The target is VacJ from Phaeodactylibacter.

Target sequence: MDFYKINRTALVVKPKPALIEWANEVFPEQPLDYADMDQHDEADIFLLPDFEDVEDVLSHLKANVEDLLSVLLEGWSLDENDWPETLDWALFERFYDYHVETMVTDTIEED

Starting minibinder sequence: VPASFREAIRAVARGIAGAKSLDAFEARAEEMRRIFDRFLFLRENGELSRDEDREYDDSLDRFYRFLERRLRLLERRQ

In silico complex, binder last:
């Protein structure tokens, strides 16, 4: 196994209870209980450009928040009519916790 | 040719999310796979519009993520 340090920032995104509440409103037949969820299994990871500091990461995320939320919400419902009307930063923070990691190692030589 | 790829996927996706047994889930997942197979056939014969062609590529990976999430949730309830 080979180890390739890459110049990327990893964004780790984890559901909050509000996301699960929304999912249960959309699909009430099979309600989920946030307390029973393994947050590690529900986390999403995105590889971002390598930024000099956290403020630049936040600016990038805010500028692209509609696209970010679209990709995330598609994992919960493929019907855009189920989604909240406005996909903005406030919604992202309401539905998700996040953190960034800068030490990213790739074990695959090619894609 | 269906009116829209999105409309067909939405109907089956609701059945997947509402499945109460693994048998019902698998039947709906199979139905969704047939929808993607039909659109792949149309694509290979040049019968998809440019928008439909892009939508097909974008939707396939998203469907498998959706399917995996819903399967895990169903299995936790069994």
């Amino acid at each position: 196994m080979d180890f390739y340090k890459i110049n990327r920032t990893a964004l780790v995104v984890k559901p909050k209870p509000a996301l699960i509440e929304w999912a249960n409103e959309v699909f009430p037949e099979q309600p989920l209980d946030y307390a029973d969820m393994d947050q590690h299994d529900e986390a999403d990871i995105f590889l971002l450009p390598d930024f000099e500091d956290v403020e630049d990461v936040l600016s990038h995320l805010k500028a692209n928040v509609e696209d970010l939320l679209s990709v995330l919400l598609e994992g919960w419902s493929l019907d855009e009519n189920d989604w909240p009307e406005t996909l903005d930063w406030a919604l992202f923070e309401r539905f998700y916790d996040y953190h960034v990691e800068t030490m990213v190692t790739d074990t695959i030589e090619e894609d | 040719v269906p009116a829209s790829f999105r409309e067909a996927i939405r109907a089956v996706a609701r059945g997947i999310a509402g499945a109460k047994s693994l048998d019902a889930f698998e039947a709906r997942a199979e139905e969704m796979r047939r929808i993607f197979d039909r659109f792949l056939f149309l694509r290979e014969n040049g019968e998809l519009s440019r928008d439909e062609d892009r939508e097909y590529d974008d939707s396939l990976d998203r469907f498998y993520r959706f399917l995996e999430r819903r399967l895990r949730l169903l299995e936790r309830r069994q």

All structures and binding outcomes described here were predicted by computer, and none was measured in the laboratory.

The first step, G18I/K20P in the binder, was strongly favored by the calculation. G18, at the end of helix 1, had only grazed the target's Q30, whereas isoleucine lay against the target's F27, E29 and Q30. Loop position 20 stayed at the fringe as either lysine or proline. The added nonpolar surface at 18 is a plausible source of the gain, although proline may also have stiffened the loop, and the two were not separated. This design became the current lead.

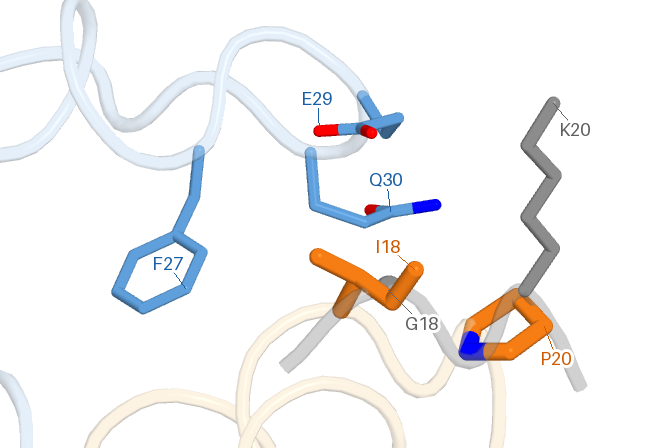
G18I/K20P beside target residues F27, E29 and Q30, with old side chains in gray, new ones in orange and target residues in blue. Dashes in these pictures mark polar contacts in a single prediction; some don't hold up in repeat predictions, and the text doesn't count them.

A19N/F66Y came next and was strongly disfavored. In the binder's loop, asparagine lost the faint contact of A19 with the target's Q30. On helix 3, F66 had rested on the target's W76, S77 and L78; tyrosine kept only L78 of these and reached G75. The site may have no good place for a hydroxyl group, but either replacement could have been responsible.

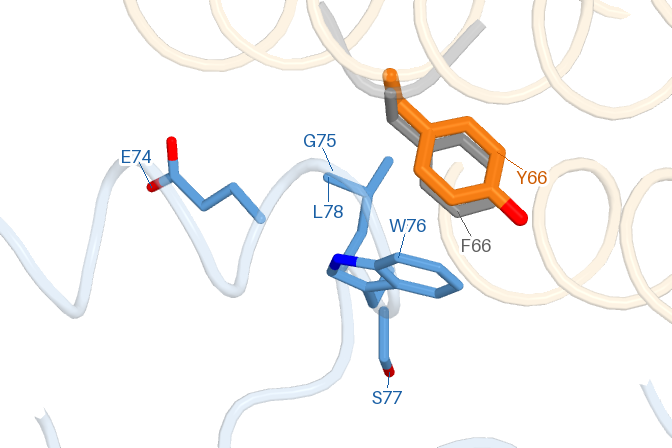
F66Y with target residues E74, G75, W76, S77 and L78.

The calculation also strongly disfavored A19E/F66W/R70H. In the current lead, R70 of helix 3 leaned on the target's F27 and formed a hydrogen bond to the backbone of its W76, one turn from the binder's F66. The variant could not be placed reliably on the target, so there were no new contacts from which to apportion the loss.

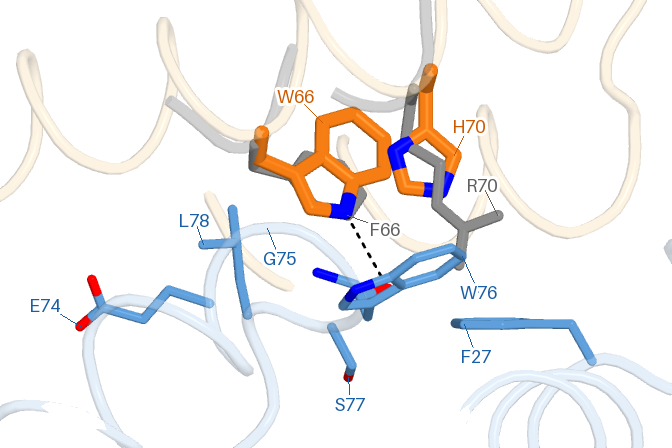
F66W/R70H with target residues F27 and E74 through L78.

A13L/R62K/R70H was disfavored relative to the current lead. Leucine at 13, in helix 1, met the target's L78 as alanine had. Lysine at 62, in helix 3, preserved the salt bridge to the target's E74 and also reached L78. Histidine at 70 retained the hydrogen bond to the target's W76 but left F27. That lost contact may have mattered, though the effects of the three replacements could not be disentangled.

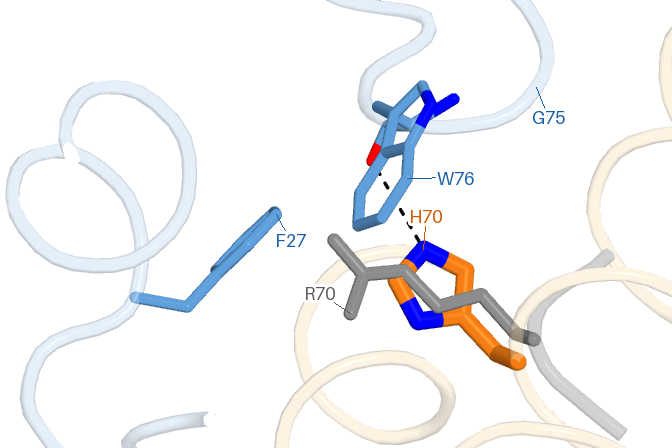
R70H with target residues F27, G75 and W76.

The next step, F63W/R77E, was strongly disfavored. Position 63 of helix 3 only brushed the target's L78 with either ring. Near the end of that helix, R77 had formed hydrogen bonds to the side chain and backbone of the target's Q30, and glutamate lost them, retaining just a glancing approach to P31 and L32. A carboxylate cannot donate hydrogen bonds as arginine does, and it probably suited this acidic target poorly.

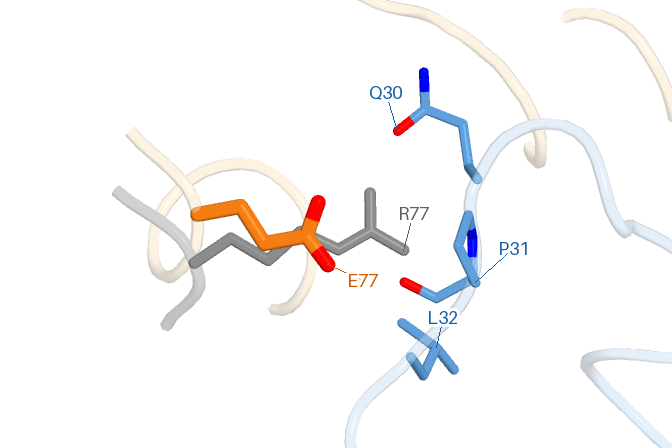
R77E with target residues Q30, P31 and L32.

R10I/D58R/R62A was favored by the calculation and became the current lead. Isoleucine at 10, in helix 1, stayed against the target's D79 without the former salt bridge. Alanine at 62 likewise kept touching the target's E74 but gave up its ion pair, while the new R58, a turn earlier at a previously unengaged position, formed one with E74. In effect the bridge moved along the helix. Removing an aspartate near an acidic surface may have helped as well.

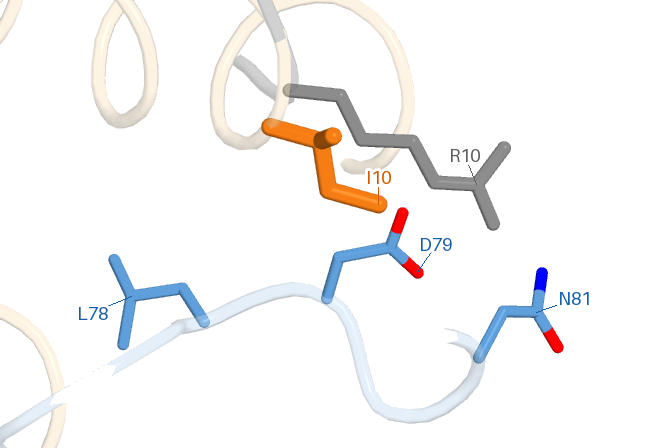
R10I with target residues L78, D79 and N81.

Against this new lead, A19T/F66K/R76H was strongly disfavored. No dependable model of the complex emerged. The binder's F66 had covered the target's G75 through L78, and its R76 had touched the target's H40 and paired with E42. Exchanging an aromatic ring for a charged chain and weakening a salt bridge could both have been costly, and the loop replacement may have added to the loss.

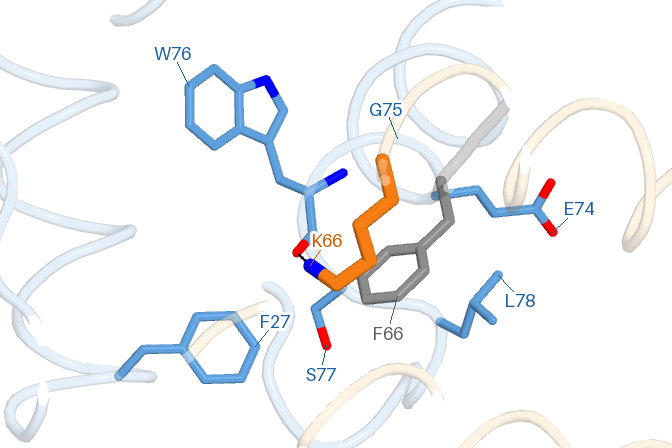
F66K with target residues F27 and E74 through L78.

The calculation favored I9V/R70H, and both replacements were carried forward. Position 9 in helix 1 remained in marginal contact with the target's L78. Histidine at 70 did what arginine had done, lying against the target's F27 and bonding to the backbone of W76, so the contacts do not explain the gain. R70H had already appeared in two disfavored designs, which suggests that those losses came from its companions or depended on the surrounding sequence.

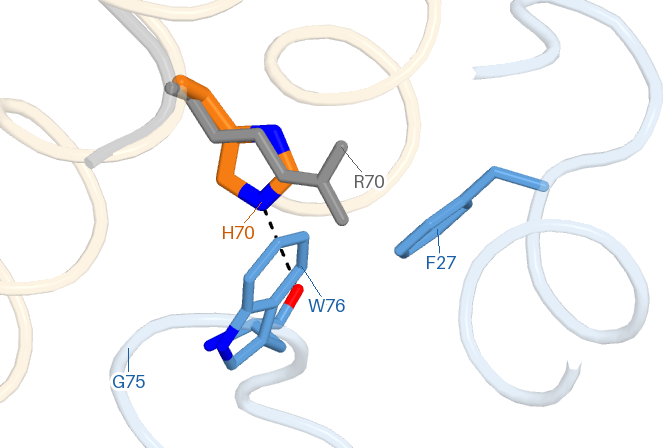
R70H beside the target's F27, G75 and W76.

A19V/R69E was strongly disfavored, and the variant's position on the target was left uncertain. In the current lead, the backbone of A19 formed a hydrogen bond to the target's Q30, while R69 of helix 3 bridged to the target's E42 and D44 and lay across G75 and W76. A glutamate there would face two acids, making repulsion a likely contributor, although the branched valine might also have disturbed the loop.

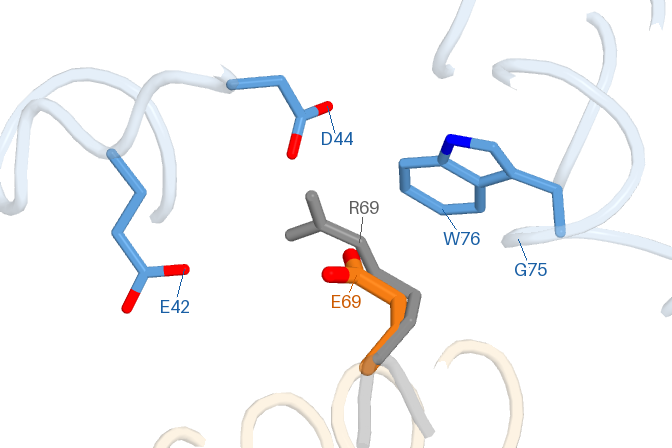
R69E, with the variant superimposed on the earlier design's pose, beside target residues E42, D44, G75 and W76.

With I18K/F66W, the design was again strongly disfavored. Lysine at 18 still touched the target's F27 and E29 but lost the backbone hydrogen bond to Q30. Tryptophan at 66 traded the target's S77 for G75 and gained a hydrogen bond to the backbone of W76. Meanwhile the binder's R14 left the target's V26, F27 and E29 for D79 and D82. The new interactions apparently did not make up for those lost around helix 1.

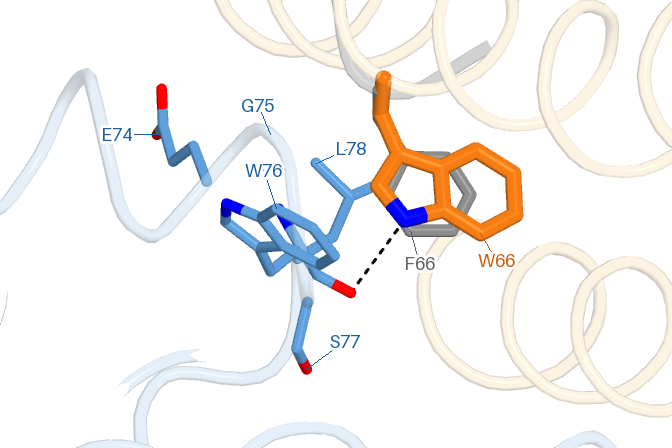
F66W with target residues E74, G75, W76, S77 and L78.

The step to A62S/L73F was disfavored. Serine at 62 added a hydrogen bond to the target's E74. Phenylalanine at 73, in helix 3, met the same nonpolar patch as leucine, formed by the target's L32, M37 and W76, while the binder's R69 lost contact with the target's G75. The larger ring may have crowded a site that leucine already filled, but the contacts offer only weak evidence.

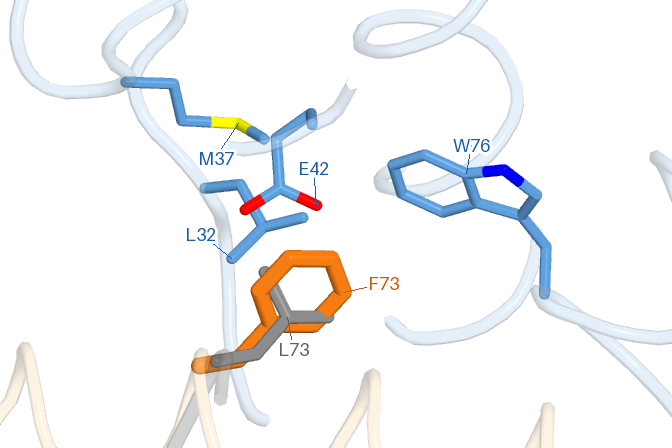
L73F with target residues L32, M37, E42 and W76.

A19Y/R69T was strongly disfavored by the calculation. Threonine at 69 stayed on the target's G75 and W76 and formed a hydrogen bond to the G75 backbone, but the salt bridges to E42 and D44 disappeared. Tyrosine at 19 made no lasting contact, and the neighboring I18 lost its hold on the target's F27 and Q30. A short, neutral side chain thus reproduced only part of the role of R69, in a design that had also loosened at the loop.

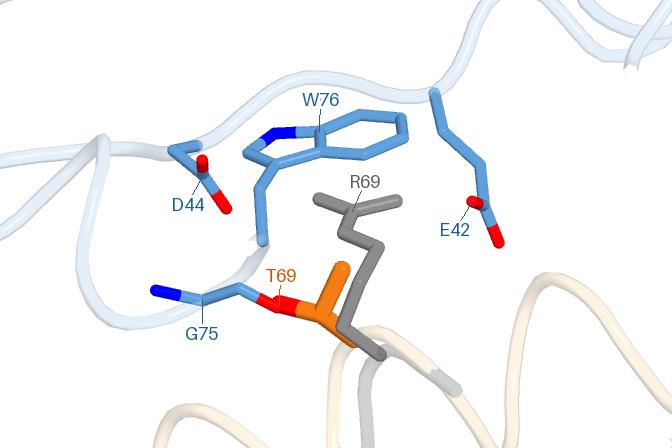
R69T with target residues E42, D44, G75 and W76.

The calculation strongly disfavored R14Q/F66W as well. From helix 1, R14 had bonded to the backbone of the target's V26, rested on F27 and paired with E29; the shorter, uncharged glutamine sustained none of this. Tryptophan at 66 again bonded to the target's W76 backbone, but the binder's A13 and I18 parted from the target's L78 and F27, respectively. Either the missing arginine or the bulkier ring could have unsettled helix 1.

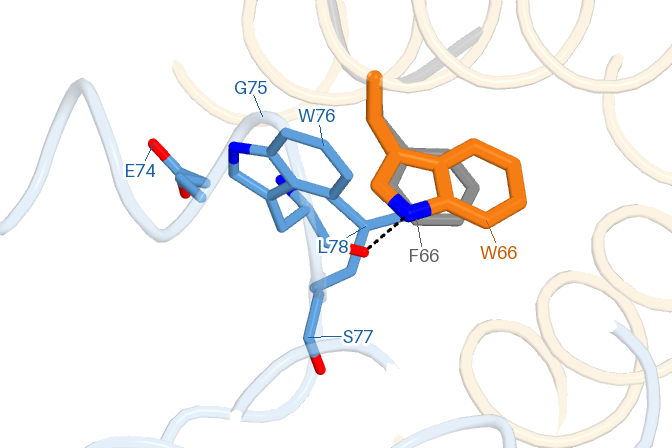
F66W beside the target segment E74 through L78.

A62K/R77K was disfavored. Lysine at 62 restored a salt bridge from that position to the target's E74, which the binder's R58 already served. Lysine at 77 formed hydrogen bonds to the target's Q30 and P31 but no longer lay along Q30, and the binder's H70 slipped off the target's F27. The extra polar contacts may have been worth less than the lost packing, since exposed groups must compete with water.

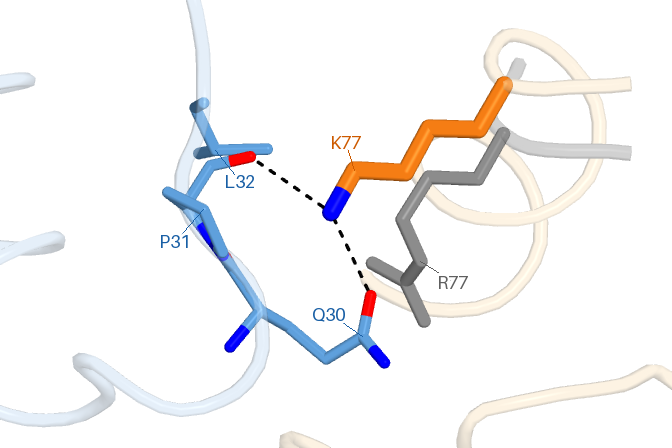
R77K with target residues Q30, P31 and L32.

I18P/R72Q proved strongly disfavored. Proline at 18 merely skimmed the target's E29 and Q30, losing F27 and the backbone hydrogen bond, and the binder's R14 again swung toward the target's D79 and D82. Glutamine at 72, in helix 3, gave up a positive charge and a tenuous contact with the target's E42. Proline lacks an amide hydrogen and fits poorly at the end of a helix, so a distortion of helix 1 is a reasonable inference.

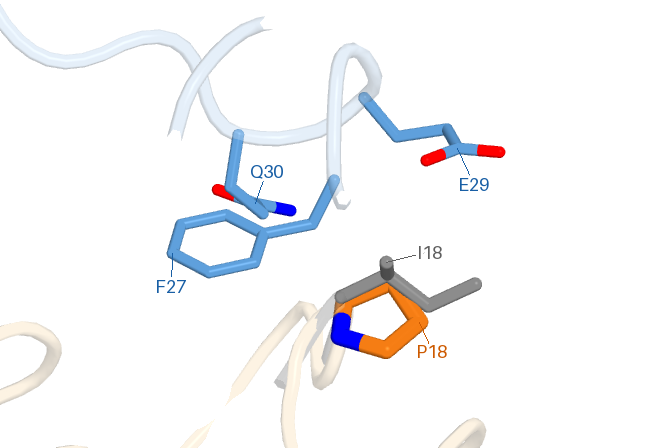
I18P with target residues F27, E29 and Q30.

The pair A62Y/R72E was strongly disfavored by the calculation. Tyrosine at 62 kept contact with the target's E74 and extended to L78, while glutamate at 72 put a negative charge close to the target's E42. Repulsion could explain the result, because charges act even where side chains hardly meet, but a cost from the bulky tyrosine was not excluded.

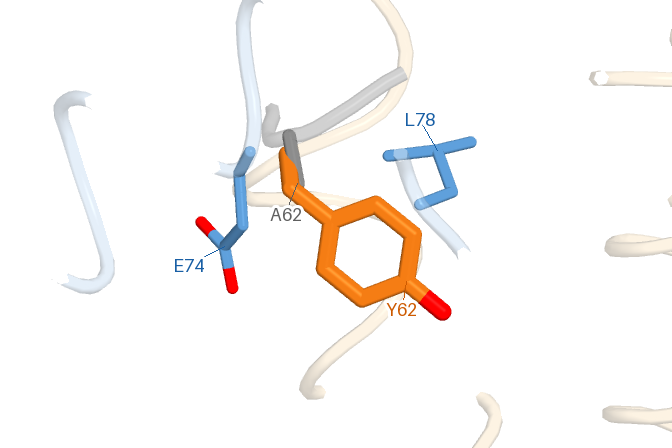
A62Y with target residues E74 and L78.

F66D/R69I was strongly disfavored, with no trustworthy arrangement of the two proteins. The replacements removed both the ring that had lain on the target's W76, S77 and L78 and the charge that had paired with its E42 and D44. The middle of helix 3 was presumably left with little to complement either surface.

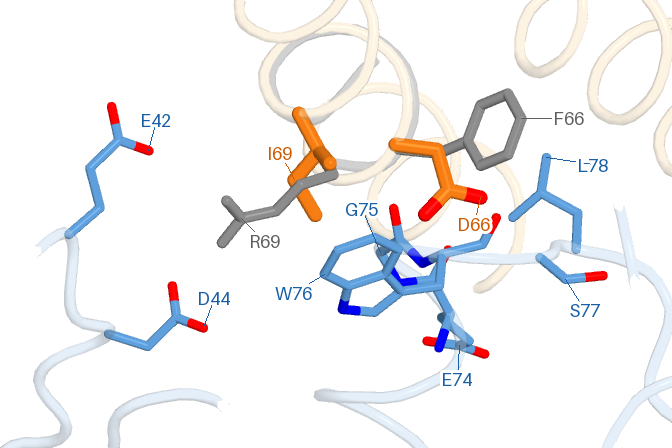
F66D/R69I, with the variant superimposed on the earlier design's pose, beside target residues E42, D44 and E74 through L78.

The calculation strongly disfavored P20A/F66W. Alanine at 20 was as peripheral to the target's Q30 as proline had been. Tryptophan at 66 spanned the target's G75 through L78 and bonded to the W76 backbone, yet the binder's I18 lost the target's F27 and its L73 lost the target's W76. Every design containing F66W fared poorly, which suggests that the larger ring gained local contacts at the expense of the wider fit. It was never tried alone, however, and here a more flexible loop may have contributed.

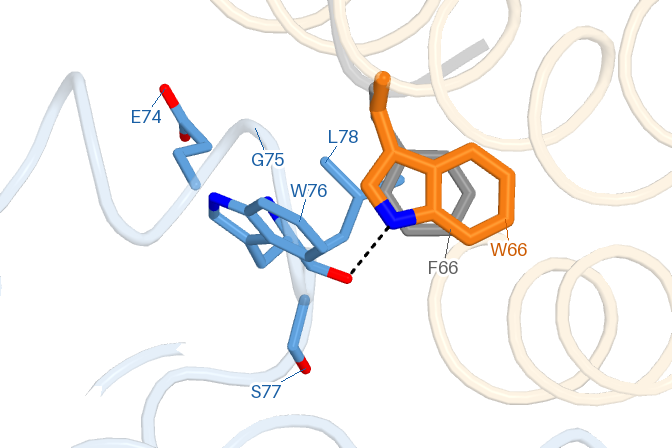
F66W alongside the target's E74, G75, W76, S77 and L78.

The best design was the lead established at the eighth step, carrying I9V/R10I/G18I/K20P/D58R/R62A/R70H. It was strongly favored over the starting design, and its interface was predicted with confidence.

Final minibinder sequence: VPASFREAVIAVARGIAIAPSLDAFEARAEEMRRIFDRFLFLRENGELSRDEDREYDRSLDAFYRFLERHLRLLERRQ

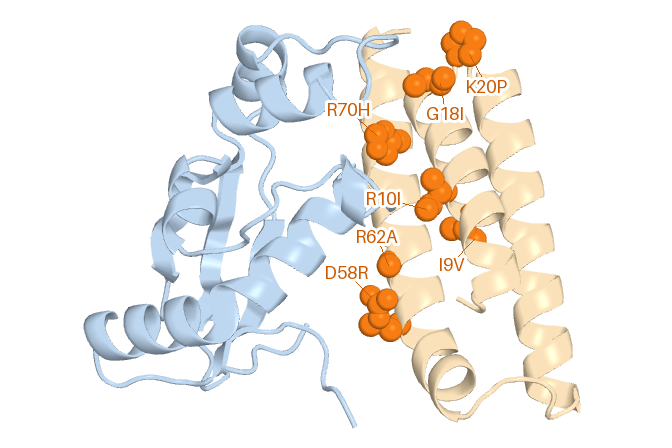
The whole final complex, with the target in pale blue, the binder in pale orange and side chains that differ from the start as orange spheres.

The predictions favor a binder that covers this target's nonpolar patches with closely fitting side chains and meets the surrounding acids with arginine. On helix 3, that means phenylalanine at 66 against the target's W76 to L78, leucine at 73 against its L32, M37 and W76, and a residue at 70, such as histidine, that both touches its F27 and bonds to the W76 backbone. Arginine at 69 serves the target's E42 and D44, and arginine at 77 its Q30. With arginines at 58 and 65 pairing with the target's E74, a small alanine suffices at 62. On helix 1, the favored design has R14 and I18 around the target's F27 and E29, followed by a loop of A19 and P20 that lies beside the target's Q30.

The predictions argue against acidic residues at binder positions 69, 72 and 77, larger or charged replacements for F66, lysine or proline at 18, larger side chains at 19, and the loss of R14 or R69. Because all replacements were made in combination, these remain inferences. Throughout, an added hydrogen bond or salt bridge was a poor guide to predicted binding when it came with a loss of packing elsewhere, especially on the target's F27.